Designing a minibinder against SdhE

The target is the FAD assembly factor SdhE from Zetaproteobacteria.

Target sequence: MNESELRVRRLRYRLNRQGMLELDAWLARLLQADFNDADTVGAIESLLECEPPHLQAMMQGDVRVPEALAGWLACR

Starting binder sequence: QNYIERLMERLRDRDPESYYYFKNYYNNYYYYKNLAEQLEGDDSEEAELVRDLVEYYKRKVRRYIRRAEKLLQ

Predicted starting complex, target first:
């Protein structure tokens, strides 16, 4: 397995393991993201370093989600 | 009870929301740390994913330690 594939597997492993039910359900939408797109992968990495209150505000629509991830996180 | 645990207990009275997140990261850090210890020497992909998750939670715990220390000054 190459480094790029391992990077993606690490991100996918983290996405539903935040330990907070609502955040895990919301972030699980990103399991359907395009992990072949470098901008998408980079945006996910940055998102998972955000503070939980910031993530909660994004989930509630009070703060804008990253543009690269809007297709999965900001669904109507 | 160690320093981090005492810090969390002090935080609970002042900022219960931050305590909730801190406690979550702390509990998950130790859960995955114990799992990683059981997998010591294991070179499989799953073992590496667990070790990466430990480092991820460690960073989160460190951030919340700093946040709590600043708030409780």
């Amino acid at each position: 397995m190459n480094e790029s594939e391992l990077r993606v597997r690490r991100l996918r492993y983290r996405l539903n393991r935040q330990g907070m039910l609502e955040l895990d359900a919301w972030l699980a939408r990103l399991l359907q993201a395009d992990f072949n797109d470098a901008d998408t992968v980079g945006a996910i990495e940055s998102l998972l370093e955000c503070e939980p209150p910031h993530l909660q505000a994004m989930m509630q629509g009070d703060v804008r989600v990253p543009e690269a991830l809007a297709g999965w996180l900001a669904c109507r | 009870q160690n320093y981090i645990e005492r810090l969390m207990e002090r935080l609970r009275d002042r900022d219960p929301e931050s305590y909730y997140y801190f406690k979550n990261y702390y509990n998950n850090y130790y859960y995955y740390k114990n799992l990683a210890e059981q997998l010591e020497g294991d070179d499989s992909e799953e073992a590496e994913l667990v070790r990466d998750l430990v480092e991820y939670y460690k960073r989160k715990v460190r951030r919340y330690i700093r946040r709590a220390e600043k708030l409780l000054q």

Every structure here, and every verdict on whether a mutation strengthens, weakens or maintains binding, is computed rather than measured.

1. What does E48D, in the binder's third helix, do to the starting design? Result: The mutant is predicted to bind more tightly and becomes the baseline, the design on which further mutations are made and judged. The glutamate has no stable partner on the target, whereas the aspartate forms a salt bridge with target R10. The charge is the same, so the shorter side chain probably holds it in a better place.

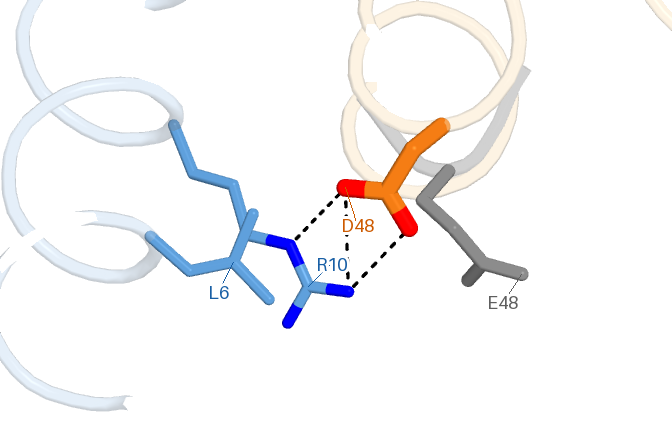
E48D near target L6 and R10, with the old side chain in gray, the new one in orange and target residues in blue. Only one of the repeated predictions is pictured each time, with dashes for its possible hydrogen bonds; the discussion ignores those that don't recur across predictions.

2. How does the binder respond to R63K, farther along that helix? Result: It is a poorer predicted binder, so R63 stays. The arginine makes a salt bridge with target E49 and a hydrogen bond to its backbone, while the lysine only grazes target E49 and E51. Positive charge alone seems insufficient here, perhaps because lysine lacks the reach and hydrogen-bonding geometry of arginine.

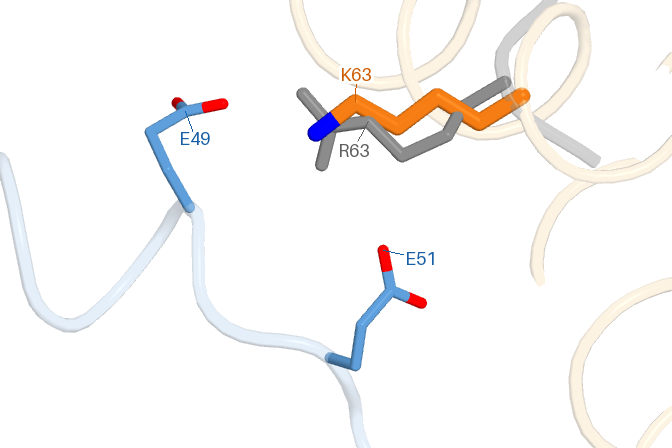
R63K beside target E49 and E51.

3. What happens with N24S, in the binder's second helix? Result: Predicted binding weakens, and N24 is retained. The asparagine rests against target M20 and hydrogen-bonds to the backbone of target Q18. Serine bonds to the backbone of target G19 instead and gives up the M20 contact, which suggests that it is too small to do both jobs.

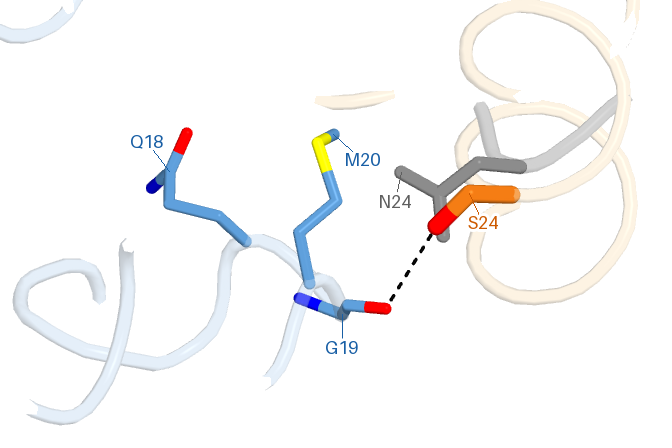
N24S with target Q18, G19 and M20.

4. Suppose the binder takes Y32L in helix 2 and L53R in helix 3: what follows? Result: This is a far poorer predicted binder, and neither mutation is kept. In the baseline, L53 lies against target Y13, R14 and R17, while Y32 just brushes that same R17. The mutant cannot be placed reliably on the target. Repulsion between the new arginine and the target's arginines is a plausible cause, though Y32L may contribute.

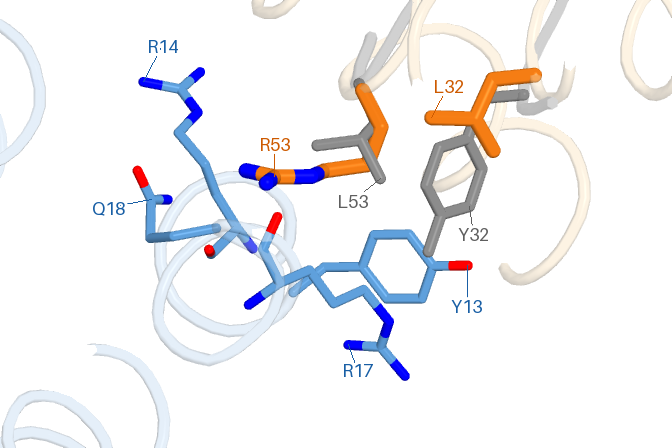
L53R and Y32L overlaid on the baseline pose, with target Y13, R14, R17 and Q18.

5. What comes of pairing D52S with Y64W, both in the binder's third helix? Result: The pair is predicted to bind more tightly, and both mutations join the baseline. Serine still touches target R10 but loses the aspartate's salt bridges to target R10 and R14. Tryptophan preserves the tyrosine's hydrogen bond to target E51 and also lays its larger ring against that residue. Elsewhere, binder Y21, N24 and K60 gain contacts with target Q56, G19 and E49, respectively. The added packing may outweigh the lost bridges, but neither mutation can be credited alone.

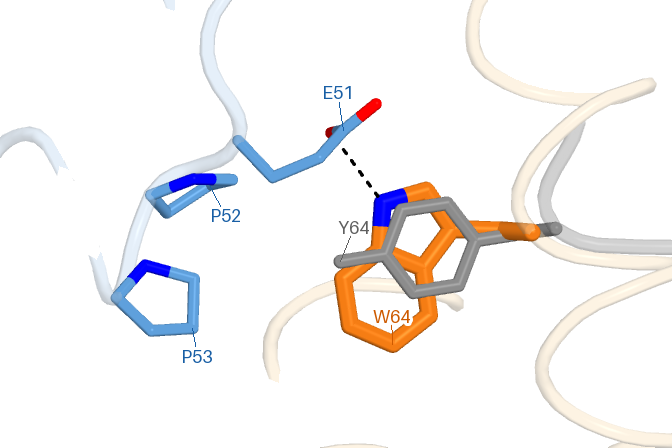
Y64W next to target E51, P52 and P53.

6. How do E45I and L53Q, also in helix 3, fare together? Result: They give a better predicted binder and are carried forward. Isoleucine covers target M1 and R9 as the glutamate does, though without the salt bridge to R9. Glutamine stays against target Y13 and R14, leaves target R17 and adds a hydrogen bond to R14, which now bonds to binder S52 as well. A neutral amide may suit these arginine-rich surroundings, although its effect cannot be separated from that of E45I.

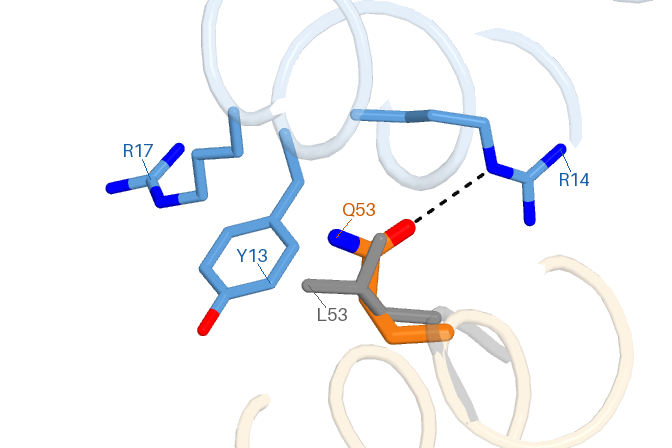
L53Q among target Y13, R14 and R17.

7. What is the effect of S18A with Y32H, in the binder's second helix? Result: Predicted binding is about the same, so the baseline stands. Position 18 makes no lasting contact with either side chain. Y32 only skims target Y13 and R17, and histidine skims Y13 alone. Binder Y25 gains contacts with target Q18 and M20 as binder Y56 loses its packing on Q18, and these shifts may offset each other.

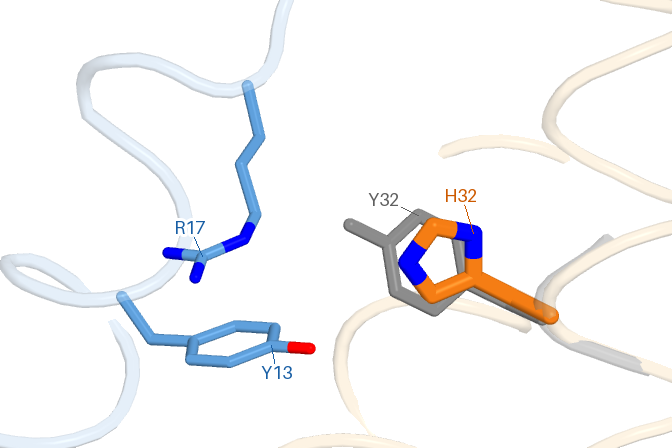
Y32H near target Y13 and R17.

8. Where do Y19H and N28A, in the same helix, leave the design? Result: It is predicted to bind about as well as before, and the pair is not adopted. Neither residue at position 19 engages the target. Alanine removes only the glancing contacts of N28 with target R17, Q18 and G19, while binder Y25 settles against target M20. There appears to be little to lose at these two positions in this baseline.

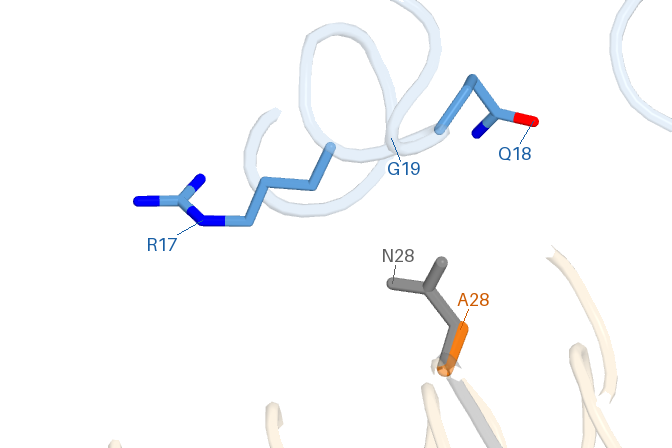
N28A alongside target R17, Q18 and G19.

9. What does Q53H do on its own in helix 3? Result: The mutant is predicted to bind far more weakly, and Q53 remains. Histidine still lies against target Y13 and R14, but the hydrogen bond to R14 is gone. Binder D48 also loses its packing on target L6, as does binder W64 on target E51. The rigid ring may fit poorly where the more flexible glutamine and leucine are accommodated, disturbing contacts along the helix.

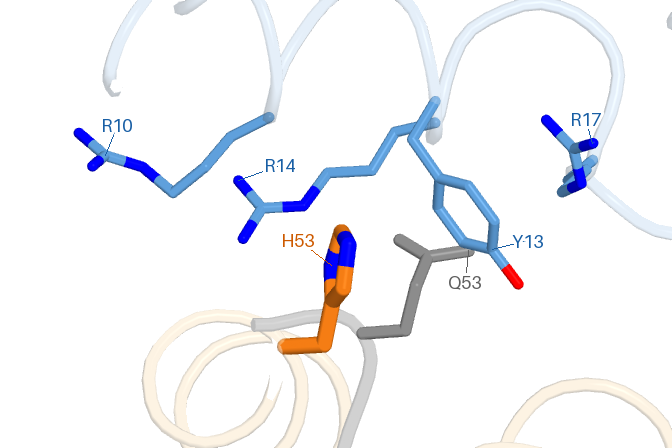
Q53H with target R10, Y13, R14 and R17.

10. What about N2S, in a loop at the binder's N terminus, with L39M in helix 2? Result: Predicted affinity is essentially unchanged, and both are set aside. Neither position holds a steady contact with the target before or after mutation, which probably explains the indifference.

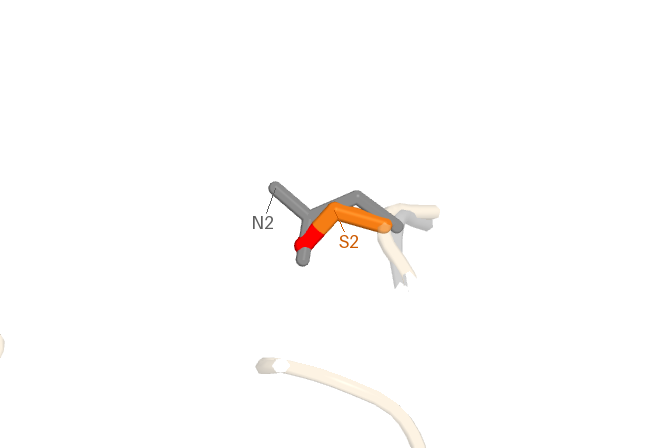
N2S, with no target residue close enough to be drawn.

11. How does Q53H behave alongside I65V, another helix 3 mutation? Result: The combination is a much poorer predicted binder and is dropped. Baseline Q53 contacts target Y13 and R14, hydrogen-bonding to the latter, while I65 has no stable target partner. No trustworthy bound arrangement emerges for the mutant. Since Q53H alone causes a large loss, it is the likely cause here, and I65V does not rescue it.

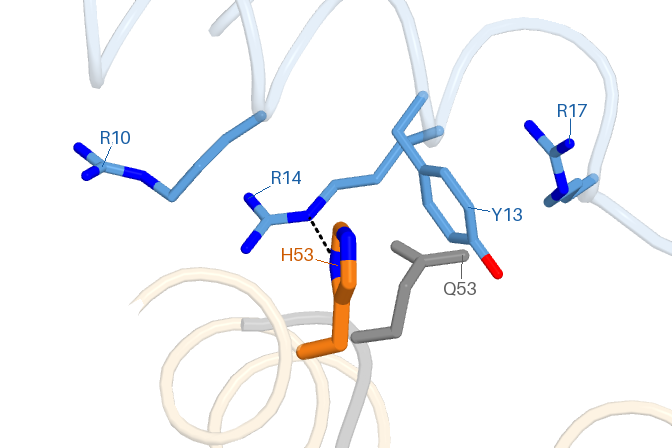
Q53H amid target R10, Y13, R14 and R17.

12. What if the binder's third helix carries Q53D and W64L? Result: Modelled binding falls sharply, so the baseline is kept. The mutations replace the glutamine that bonds to target R14 and the tryptophan that bonds to and covers target E51. An acid near arginines might look attractive, but the mutant's position is too uncertain to show any new contacts. Aspartate may be too short, the loss of the indole ring may be costly, or both.

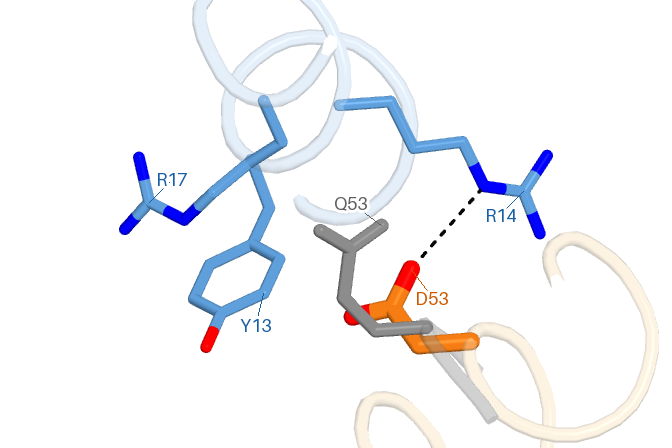
Q53D near target Y13, R14 and R17.

13. Which way do S52D and R59K, both in helix 3, move the design? Result: It is predicted to bind more weakly, and neither mutation is retained. Aspartate restores salt bridges to target R10 and R14 in place of the serine's side-chain hydrogen bond to R14. Lysine keeps the bridge to target E49 and removes the close approach of like charges between binder R59 and target R14. Elsewhere, contacts form with target Y13, R17 and Q18, while packing on target L6 and L48 is lost. Much of this looks favorable, so the contacts do not readily explain the outcome.

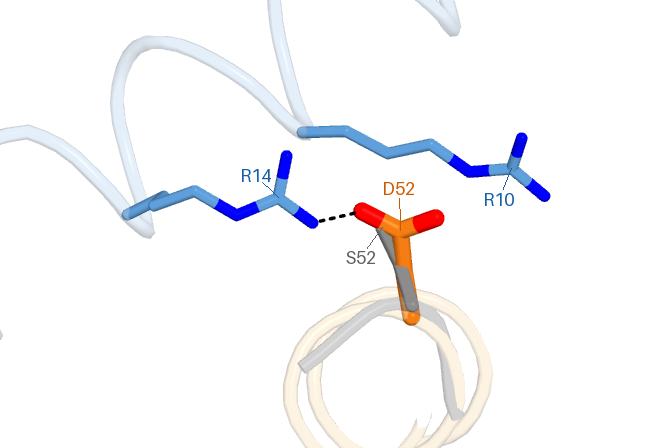
S52D beside target R10 and R14.

14. What follows from Y21L in helix 2 and V50L in helix 3? Result: The mutant is a comparable predicted binder, and the baseline does not change. Leucine at 21 keeps the tyrosine's contacts with target P52 and P53 but loses target M20. Either residue at 50 only brushes target Y13. Binder Y25 shifts from target P52 to E51, and binder Y56 loses packing on target Q18 and L48. A smaller hydrophobic side chain seems adequate over the two prolines.

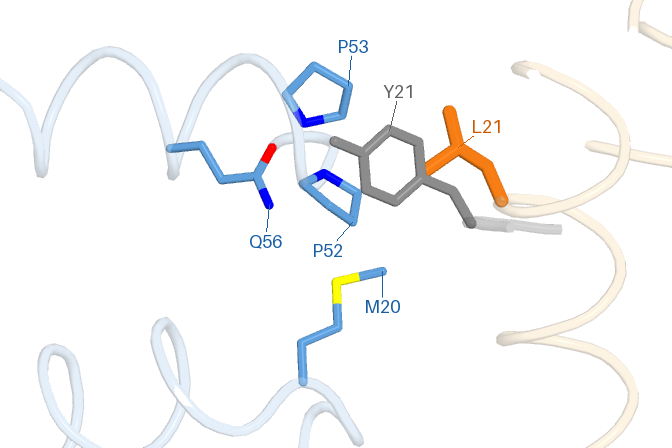
Y21L with target M20, P52, P53 and Q56.

15. How does the binder take I4P in helix 1 together with Y57L in helix 3? Result: Predicted binding tightens, making this the new baseline. Position 4 has no steady target contact before or after. Leucine at 57 has none either, so the tyrosine's hydrogen bond to the backbone of target R17 disappears. However, binder N28 now bonds to the backbone of target R17 and Q18, and binder Y25 meets target M20. Binder N24, D48 and S52 each lose a contact, with target Q18, L6 and R14 respectively. The benefit may come indirectly, from a reseating of helix 2, and could be due to either mutation.

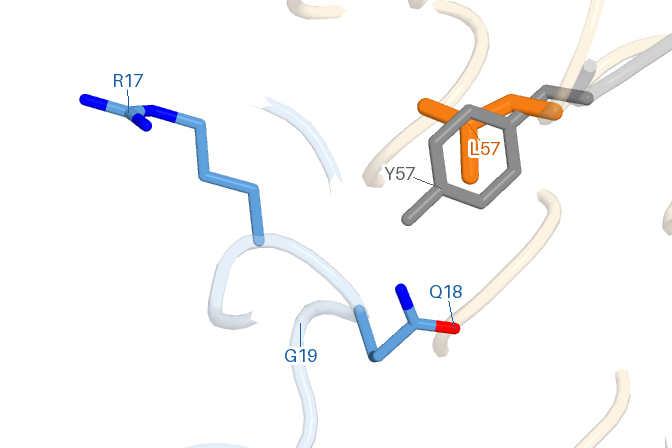
Y57L near target R17, Q18 and G19.

16. What does L49H do in the binder's third helix? Result: It yields a far poorer predicted binder, so L49 stays. The leucine nestles among target R9, R10 and Y13, and with histidine there is no dependable model of the complex. Although two of these neighbors are charged, their hydrocarbon stems and the tyrosine ring probably form a greasy surface that suits leucine better than a polar ring.

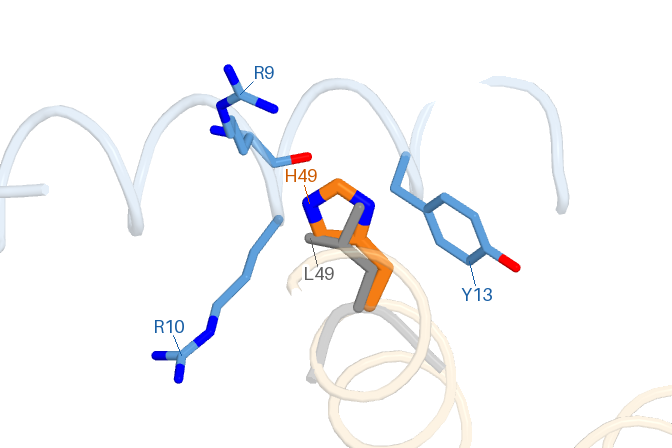
L49H overlaid on the baseline pose, with target R9, R10 and Y13.

17. What happens when Y21R in helix 2 accompanies R63Q in helix 3? Result: Computed binding holds roughly level, and the pair is not carried forward. Arginine at 21 touches target Q56 instead of M20, P52 and P53. Glutamine at 63 trades salt bridges with target E49 and E51 for a hydrogen bond to the E49 backbone and packing on target E51 and P52. Binder Y25 and K60 lose some contacts, but binder Y25 and N28 gain others at target Q18 and G19. Unlike the earlier lysine at 63, glutamine finds substitute interactions, which may help balance the losses.

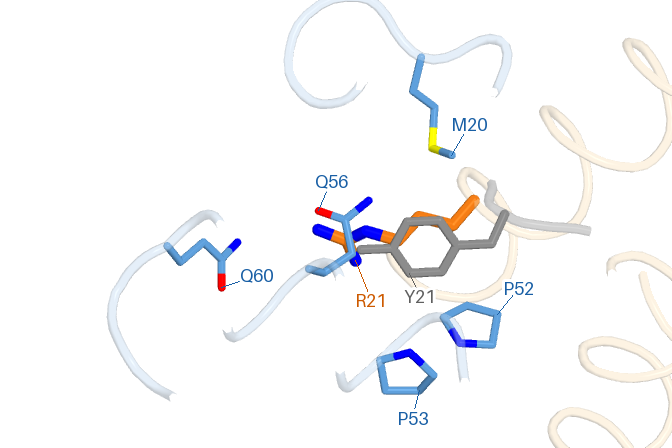
Y21R with target M20, P52, P53, Q56 and Q60.

18. How do Y25Q and N28L, both in helix 2, compare with the baseline? Result: The mutant is predicted to bind about equally well, and the baseline is retained. Glutamine hardly reaches target P52, whereas the tyrosine lies against both M20 and P52. Leucine replaces the hydrogen bonds from N28 to the backbone of target R17 and Q18 with packing on target Q18 and G19. Binder Y21 and K60 gain contacts while binder N24, S52 and W64 each lose one, so the exchanges may roughly cancel.

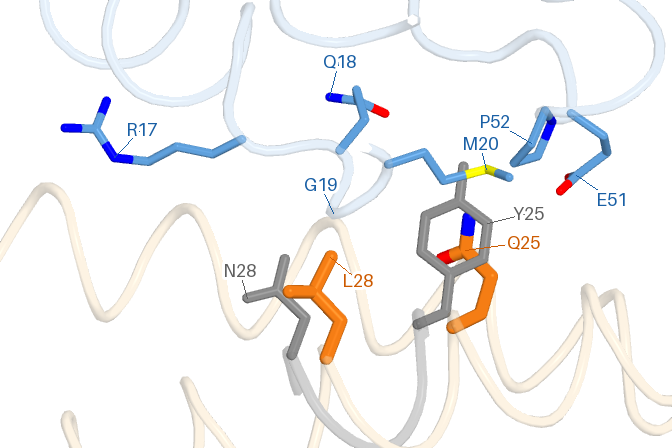
N28L and Y25Q near target R17, Q18, G19, M20, E51 and P52.

The best design overall is mutant 15, which carries I4P, E45I, E48D, D52S, L53Q, Y57L and Y64W. It is a far better predicted binder than the starting design, and its interface is modelled with confidence.

Final binder sequence: QNYPERLMERLRDRDPESYYYFKNYYNNYYYYKNLAEQLEGDDSIEADLVRSQVEYLKRKVRRWIRRAEKLLQ

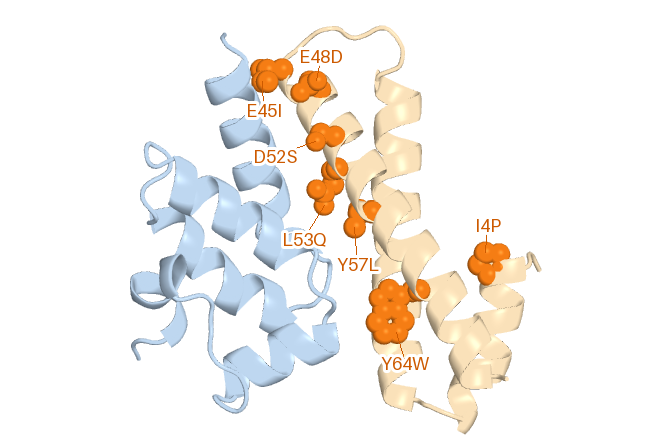
The whole final complex, with the target in pale blue, the binder in pale orange and the side chains that differ from the start as orange spheres.

What, then, does this target want from a binder? Against the target's basic stretch of R9, R10, Y13, R14 and R17, the predictions favor mostly neutral side chains on helix 3. These are hydrophobic I45 and L49, small polar S52, and a flexible amide at 53, which in the final model rests on target Y13 and bonds to the backbone of target R17. A short acid at binder position 48 helps, pairing with target R10. More salt bridges are not automatically better, since both comparisons at position 52 favor the design with serine over the one with aspartate, though each includes a second mutation.

Farther along, the best model has binder Y56 packing and hydrogen-bonding between target Q18 and L48. The binder's basic R59, K60 and R63 meet target E49 and E51, and the large ring of W64 covers target E51 and P52. On helix 2, binder Y21, N24 and Y25 cover target M20 and the nearby prolines, N28 bonds to the target backbone, and Y32 lies against target Y13 and R17. Binder positions 21, 25 and 28 tolerate the paired mutations tried.

The predictions argue most clearly against histidine at binder position 49 or 53, and also against serine at 24 and lysine at 63. Either charge at 53 looks risky too, although that evidence comes only from double mutants.